Sixteen steps across one face of an SRPBCC protein

The surface in question is a patch where a greasy helix face, a strand edge and several loops meet, with charged residues scattered around the oily centre. It belongs to the target, an SRPBCC family protein from Azospirillum, and the binder covering it is a nanobody. Both the structures and the outcomes below are computed from models rather than measured in an assay, so whether any of these designs really binds is unknown.

Target sequence: MRKLFAATAALLLTAAPALAAPAKATKSTQVTESVRLSVPVDQVWPSVGPFCGLSDWHPAVEKCELRQDAKGQLRLITVKGGGVIEERLLSASDTQHRITYSILSSLLPVKDYTATLSATPSGKGTKLVWTARFTPNGASEAEAKKVISGIFTSGFDGLKQRLGAQ
Starting binder: QVQLVESGGGLVQSGDSLRLSCTASGRIDDFFIIGWYRQAPGKRRELVADIWFGVLPIYADSVKGRFTISRDNTKDTVYLQMNSLKPEDTAVYYCNAVDSKTGGDYWGKGTQVTVSS

Computed backbone of the complex, before any changes:
């Protein structure tokens, strides 16, 4: 005589906690930061133009690693304190001194993020402009803008120190 | 030089709460990251919780829903509220900060947390 053991697996479906009805910002926002450096563009751009050059000048960056996939070049940025930011190079011009990139993954409170960093002559020196466009995600608009602005201004402070400028 | 001083560690029972404090000798607004790591005996040091740019809290999965990081800029202090403590939370807890301008990486000396069964 066969003894049938009926194993009843009770699947406890725990509903994921509903996020509080978000005041979800569906529209994009923008952060722009600029700095003037006392050195000419030709002395600035060798630090700024290479896609992983930021590991040499941005104080928040522990290391940067270039990667290539079917869609082109990307960088893996290891941040001091932990975390990895993965970014896609969208365009670069060493003659116009401009790079444009997007974020593929990060812990930053943004989505649909695109940014441009550019250098132009300013008197005998250089004006750097860093602009990002993004939708806030996982934080308020003000909080997300503060994080991105802090990244940009910290990077400019690092460039000043590296180049002995200003 | 920046100094970070932890306090509030101790011996507690499983299920208890404890609050850690980390006081900086400088302004905590000068750090893009400030928060807490822990190291249990024989284990690697691991992230517990960080605040990025004063506004974005990041938690390790093992502490989400139990631990809360917060800050008080008027006292240049960061807090870690630890609720529902478990024996596996037993570790030395270190304050860590990274300077926004220099990337200087600062560590406190640590405070022991021991959670008995």
């Amino acid at each position: 005589m066969r003894k049938l053991f009926a194993a009843t697996a009770a699947l406890l479906l725990t509903a994921a906690p509903a996020l509080a009805a978000p005041a979800k910002a569906t529209k994009s926002t923008q952060v722009t930061e600029s700095v003037r450096l006392s050195v000419p563009v030709d002395q600035v751009w060798p630090s700024v133009g290479p896609f992983c050059g930021l590991s040499d000048w941005h104080p928040a960056v522990e290391k940067c690693e270039l990667r290539q996939d079917a869609k082109g070049q990307l960088r893996l940025i290891t941040v001091k304190g932990g975390g990895v930011i993965e970014e896609r190079l969208l365009s670069a011009s060493d003659t116009q001194h401009r790079i444009t990139y997007s974020i593929l993954s990060s812990l930053l409170p943004v989505k649909d993020y695109t940014a441009t960093l550019s250098a132009t002559p300013s008197g005998k020196g250089t004006k750097l402009v860093w602009t990002a466009r993004f939708t806030p995600n996982g934080a308020s608009e003000a909080e997300a803008k503060k994080v991105i602005s802090g990244i940009f201004t910290s990077g400019f402070d690092g460039l000043k120190q590296r180049l002995g400028a200003q | 030089q920046v100094q970070l001083v932890e306090s509030g560690g101790g011996l507690v029972q499983s299920g208890d709460s404890l609050r850690l404090s980390c006081t900086a000798s400088g302004r905590i607004d000068d750090f893009f990251i400030i928060g807490w790591y822990r190291q249990a005996p024989g284990k690697r040091r691991e992230l517990v919780a960080d605040i990025w740019f004063g506004v974005l809290p990041i938690y390790a999965d093992s502490v989400k829903g139990r631990f809360t990081i917060s800050r008080d800029n008027t006292k240049d202090t960061v807090y870690l509220q630890m609720n529902s403590l478990k024996p596996e939370d037993t570790a030395v807890y270190y304050c860590n900060a990274v300077d926004s301008k220099t990337g200087g990486d600062y560590w406190g000396k640590g405070t022991q947390v021991t959670v008995s069964s």

Residues are numbered sequentially along each chain, not by an antibody scheme. In the starting model, the binder's second loop (CDR2) lies over the target's helix and the loop around Leu107 to Pro109, while its third loop (CDR3) runs between Lys80 and Asp157. Two binder residues that no step altered also contribute: Tyr37 hydrogen-bonds to the backbone of target Gly81, and Ile58 rests against target Leu107.

Step 1 combined Phe32Leu in CDR1 with Gly103Tyr in CDR3. Phe32 packed on target Ala60 and Val79, while the backbone of Gly103 hydrogen-bonded to target Lys80. Carrying both mutations, the complex was predicted to be much less stable than the starting design, which stayed the running best. The model gave no reliable placement for either new residue. Leucine offers less flat surface than phenylalanine, and tyrosine is far bulkier than glycine; either could be to blame.

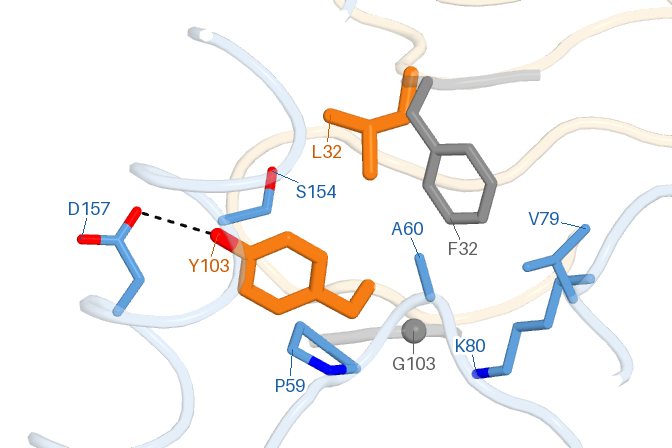
Phe32Leu and Gly103Tyr near target Ala60, Val79 and Lys80, with old side chains in gray, new ones in orange and target residues in blue. In every panel, a dashed line is a polar contact in that particular model; the text goes by what most predictions agree on, which may be fewer bonds.

Step 2 paired Phe53Gln in CDR2 with Ser100Asn in CDR3. Phe53 sat against target Val147, Gly150 and Ile151, and Ser100 made a backbone hydrogen bond to target Ser154. Phe53Gln plus Ser100Asn vs. the running best, in predicted binding: a large advantage to the running best. Again the new contacts could not be placed with confidence. A polar glutamine probably suits that oily patch poorly, though the pair was not separated.

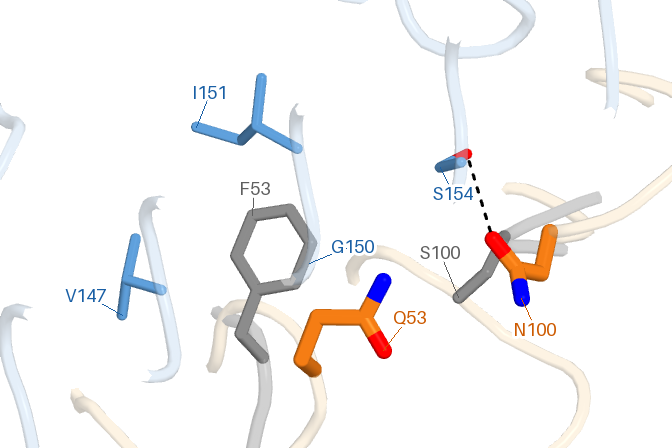
Phe53Gln and Ser100Asn near target Val147, Gly150, Ile151 and Ser154.

Step 3 took neighbours in CDR2, Val55Asn and Leu56Met. Val55 packed on target Glu143 and Lys146, and Leu56 on target Pro109. The double variant was predicted to bind the target far less tightly than the running best, with neither new side chain reliably positioned. Methionine is still greasy, so the polar asparagine is the likelier culprit, but that is only an inference.

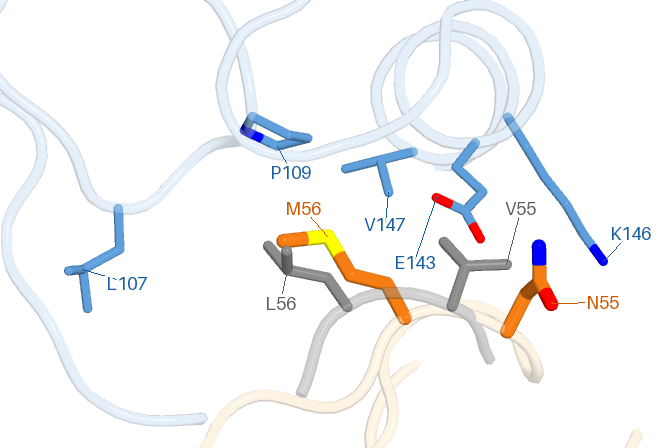
Val55Asn and Leu56Met near target Glu143, Lys146 and Pro109.

Step 4 joined Leu56Tyr to Val98Ile. Leu56 touched target Pro109, and Val98, in CDR3, packed on target Lys80. This binder was predicted to bind more strongly than the running best, and both mutations were carried forward. Tyr56 kept Pro109, added Val147 and hydrogen-bonded to the backbone of Leu107; Ile98 stayed on Lys80. Tyrosine can offer both an aromatic face and a polar group, which may explain the gain, though this step alone cannot divide the credit.

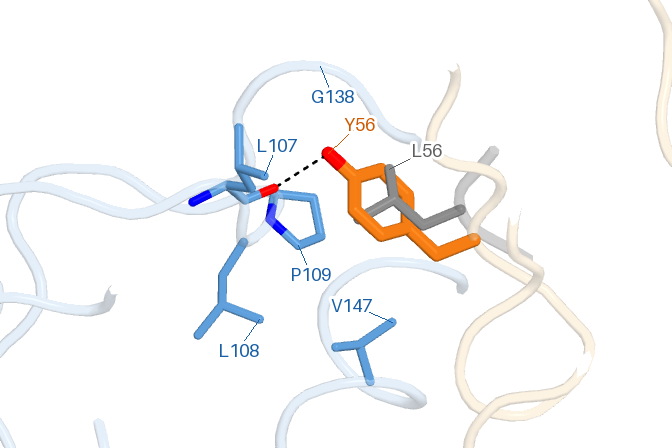
Leu56Tyr near target Leu107, Pro109 and Val147.

Step 5 made a single change, Gly103Ser, at the residue whose backbone held target Lys80. Carrying Gly103Ser, the complex was predicted to be less stable than the running best, so glycine stayed. Ser103 lost that hydrogen bond and only grazed Pro59, Lys80 and Gln161. Elsewhere the binder's Asp30 gained a salt bridge to target Lys146, but Ser100 lost its bond to Ser154. Even a small side chain seems unwelcome here.

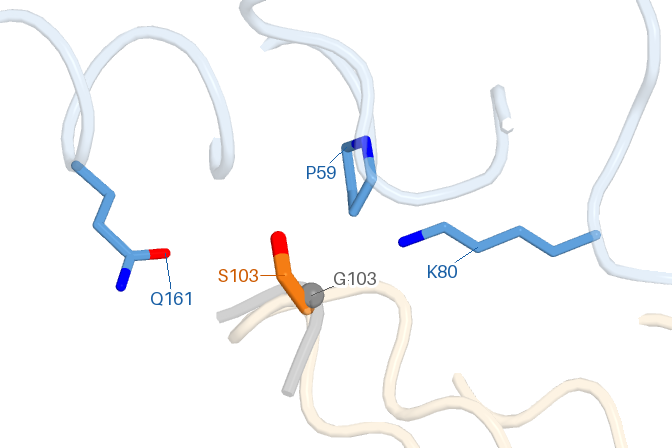
Gly103Ser near target Pro59, Lys80 and Gln161.

Step 6 was Lys101Ser, in CDR3. Lys101 formed a salt bridge with target Asp157 in the starting model, but in the running best it made only loose contacts around Asp157 and Gln161. Lys101Ser vs. the running best, in predicted binding: advantage to the variant, which became the new running best. Ser101 hydrogen-bonded to Asp157, and its backbone did the same with Gln161. A short polar side chain may settle beside the aspartate more easily than a long, flexible one.

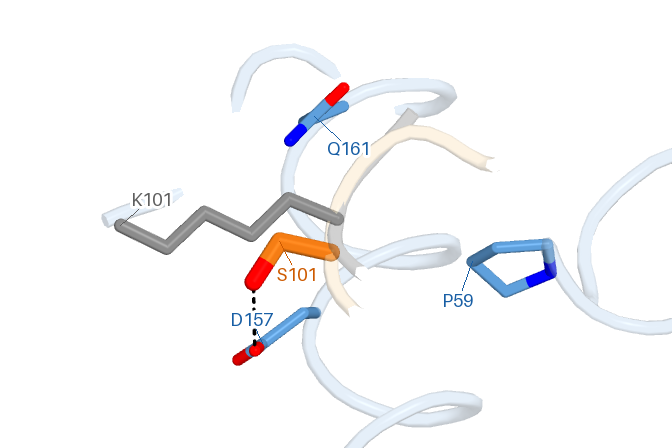
Lys101Ser near target Pro59, Asp157 and Gln161.

Step 7 was Trp52Leu, in CDR2, where the tryptophan covered target Val79 and Leu108. The variant was predicted to bind the target less tightly than the running best, and Trp52 was kept. Leu52 shifted to Val147, and Tyr56 lost its own contact there. The smaller side chain probably leaves some of the greasy surface uncovered.

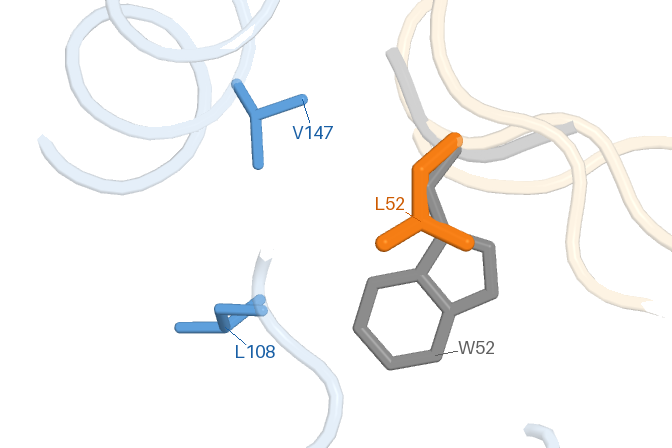
Trp52Leu near target Leu108 and Val147, with the old binder laid onto the new pose.

Step 8 was Phe53Tyr, on the residue packed against target Val147, Gly150 and Ile151. This binder was predicted to bind about as strongly as the running best, so phenylalanine stayed. Tyr53 kept all three contacts and added hydrogen bonds to the backbone of Gly150 and Ile151 and to Ser154. The contacts do not explain why those additions brought no gain.

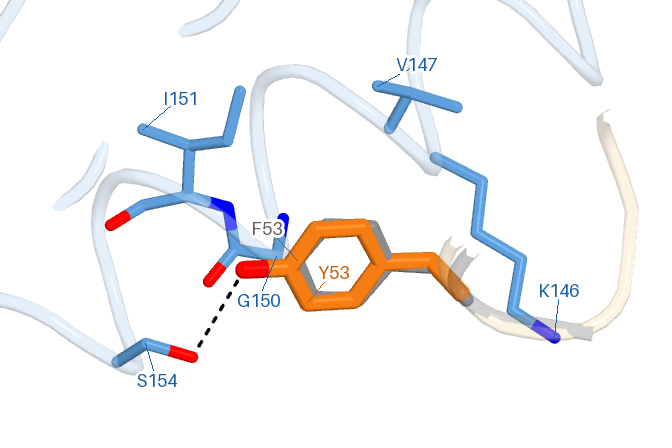
Phe53Tyr near target Val147, Gly150, Ile151 and Ser154.

Step 9 was Tyr56Leu, restoring the starting residue at that position. Tyr56 now hydrogen-bonded to the backbone of target Leu107 and packed on Leu108, Pro109, Ala139 and Val147. Carrying Tyr56Leu, the complex was predicted to be much less stable than the running best, and tyrosine remained. Leu56 reached only Pro109. Here the change stood alone, so tyrosine itself appears to matter, probably for its aromatic surface and hydrogen bond together.

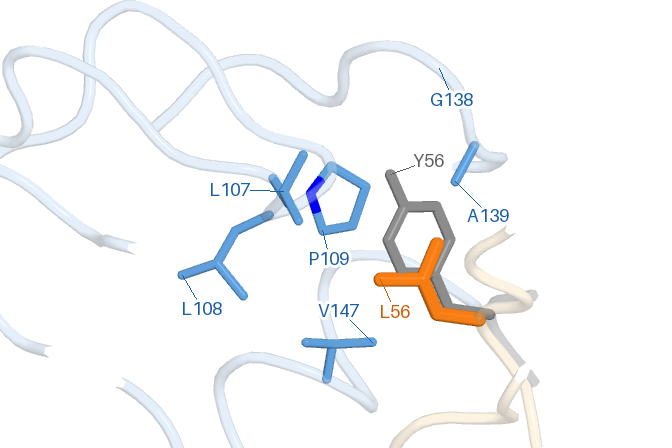
Tyr56Leu near target Leu107, Leu108, Pro109, Ala139 and Val147.

Step 10 was Ser100Gln, at the CDR3 residue whose backbone bonded to target Ser154. Ser100Gln vs. the running best, in predicted binding: roughly a tie, and serine stayed. The backbone bond survived and the longer side chain also packed on Ser154. Meanwhile the binder's Arg71 came close to target Lys146, a like-charge pairing that may have offset the extra contact.

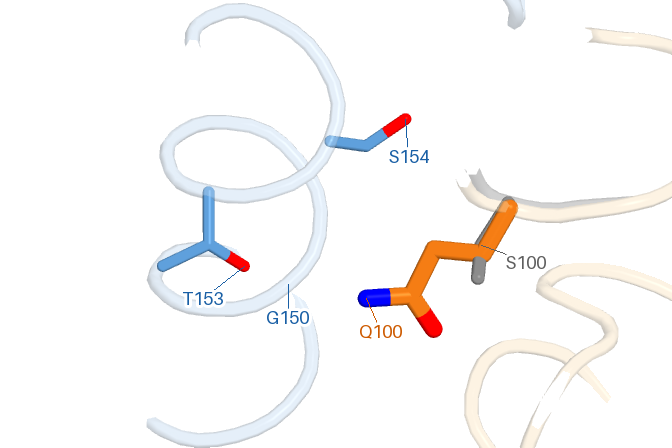
Ser100Gln near target Gly150, Thr153 and Ser154.

Step 11 paired Asp50Val in CDR2 with Asn96Asp in CDR3. Asp50 only grazed target Gly81, and Asn96 had no steady contact with the target. The double variant was predicted to bind the target about as tightly as the running best, and was not carried forward. Neither new residue made a steady contact, which fits the small effect.

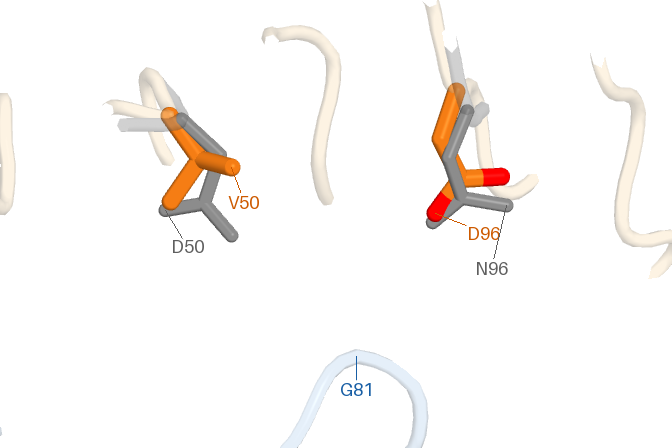
Asp50Val and Asn96Asp near target Gly81.

Step 12 combined Val55His with Ser101Arg. Val55 packed on target Glu143 and Lys146; Ser101 held Asp157 and, through its backbone, Gln161. This binder was predicted to bind far more weakly than the running best, which stood. Neither new side chain had a dependable position. Arginine's charge ought to suit Asp157, so its bulk, or the loss of greasy Val55, may have cost more.

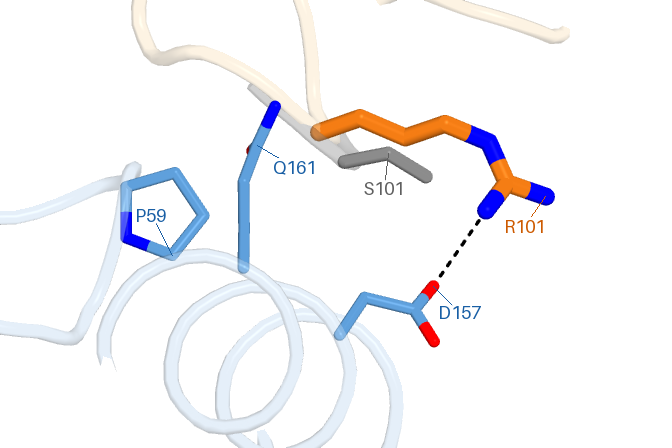
Ser101Arg near target Pro59, Asp157 and Gln161.

Step 13 was Ser100Arg, at the position holding target Ser154 by its backbone. Carrying Ser100Arg, the complex was predicted to be more stable than the running best, and the arginine was carried forward. It kept the backbone bond and added a hydrogen bond to Thr153, while Trp52 gained contact with Leu107. A long side chain with several hydrogen-bonding groups plausibly suits this polar spot.

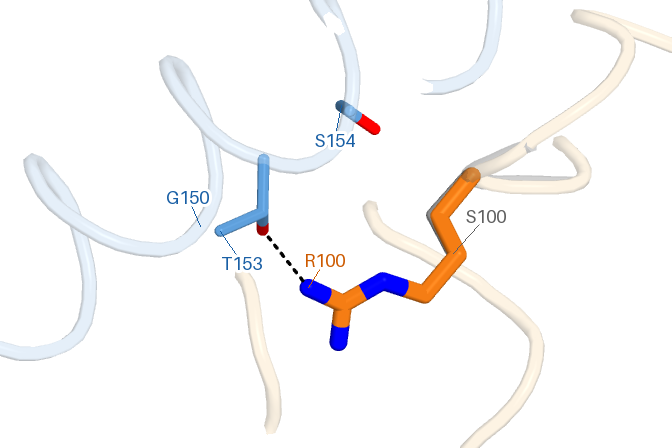
Ser100Arg near target Gly150, Thr153 and Ser154.

Step 14 combined Ile98Val with Arg100Ser, both returning to starting residues. Ile98 packed on target Lys80, and Arg100 bonded to Thr153 and Ser154. Ile98Val plus Arg100Ser vs. the running best, in predicted binding: a large advantage to the running best. Val98 still touched Lys80, but Ser100 lost Thr153, and Trp52 lost Leu107. Losing the arginine's bond fits the direction of the result; how much the smaller valine added is unclear.

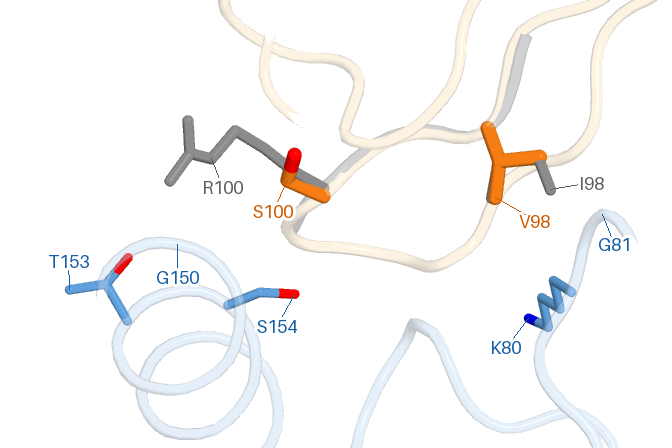
Ile98Val and Arg100Ser near target Lys80, Thr153 and Ser154.

Step 15 paired Phe32Leu with Gly103Arg. Phe32 now packed on target Ala60, Val79 and Lys80, and the backbone of Gly103 bonded to Lys80. The double variant was predicted to bind the target far less tightly than the running best. Arg103 kept the backbone bond and reached target Ser55, Asp56 and His58, but Leu32 moved to Pro59 and Ser154, and Ser101 lost its bond to Asp157. The arginine's new contacts apparently did not repay the disruption around them.

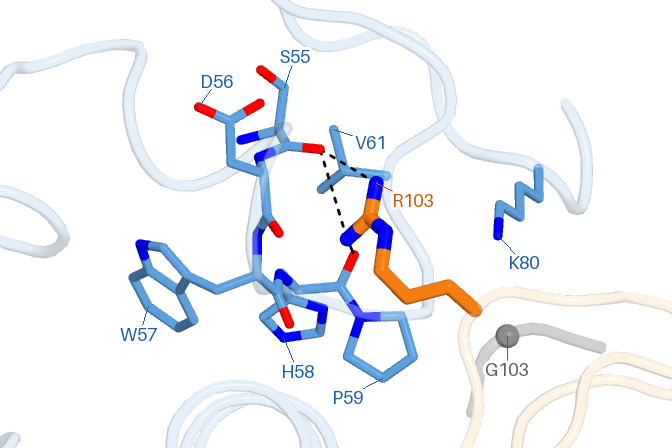
Gly103Arg near target Ser55, Asp56, His58 and Lys80.

Step 16 joined Phe53Tyr to Asp99Asn in CDR3. Phe53 still packed on target Val147, Gly150 and Ile151, while Asp99 just brushed Pro59. This binder was predicted to bind more strongly than the running best, and both mutations were carried forward. Tyr53 kept its packing and hydrogen-bonded to Ser154 and the backbone of Gly150; Asn99 still only brushed Pro59. Phe53Tyr had made little difference in an earlier background, and Asp99Asn was never tried alone, so the source of the gain stays open.

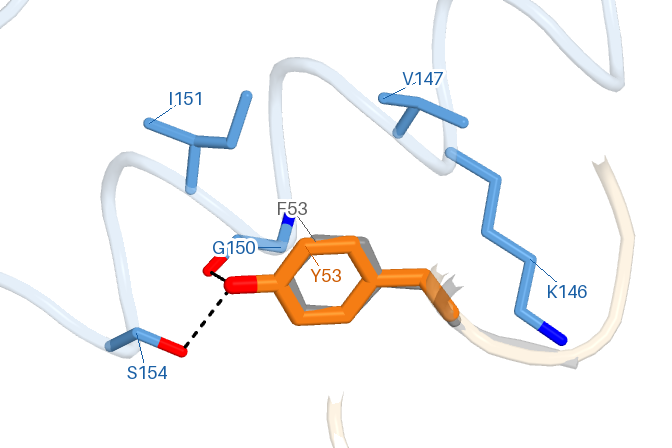
Phe53Tyr near target Val147, Gly150, Ile151 and Ser154.

That design is the overall best, predicted to bind far more strongly than the starting one. It carries Phe53Tyr, Leu56Tyr, Val98Ile, Asp99Asn, Ser100Arg and Lys101Ser.

Overall best binder: QVQLVESGGGLVQSGDSLRLSCTASGRIDDFFIIGWYRQAPGKRRELVADIWYGVYPIYADSVKGRFTISRDNTKDTVYLQMNSLKPEDTAVYYCNAINRSTGGDYWGKGTQVTVSS

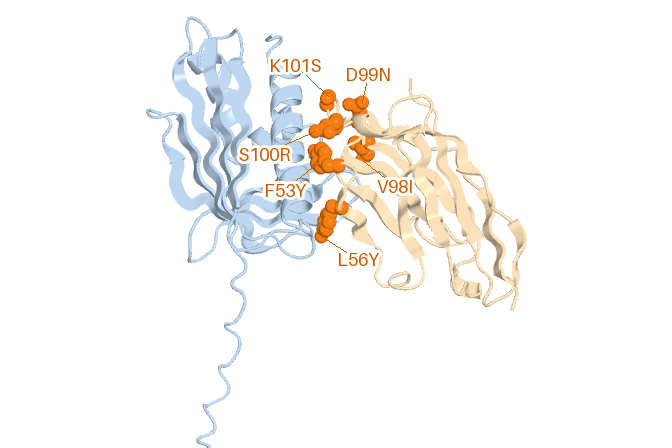
The whole complex, with the target in pale blue, the binder in pale orange and the side chains that differ from the start as orange spheres.

What does this target want from a binder? The predictions favor broad aromatic side chains over its greasy surface. Trp52 covers Val79 and Leu108, and leucine there was worse. Tyr56 has the clearest support: it spans Leu107 to Val147, and returning to leucine was costly. Position 53 accepts phenylalanine or tyrosine, while glutamine failed in a pair. Phe32 and Val55 look worth keeping greasy, although their replacements were only tested alongside other changes.

Around the rim, the predictions favor polar side chains matched to their neighbours. Arginine at 100 reaches Thr153 and did better than serine, which glutamine merely equalled. Serine at 101 suits Asp157 better than lysine did; arginine there failed, but together with Val55His. Position 98 favors a greasy residue against Lys80, with the choice between valine and isoleucine unsettled.

The main thing to avoid is a side chain at Gly103. Serine alone was worse, and tyrosine and arginine both failed badly, each alongside Phe32Leu. Adding contacts or charge is no guarantee of a better prediction if it disturbs the residues already in place.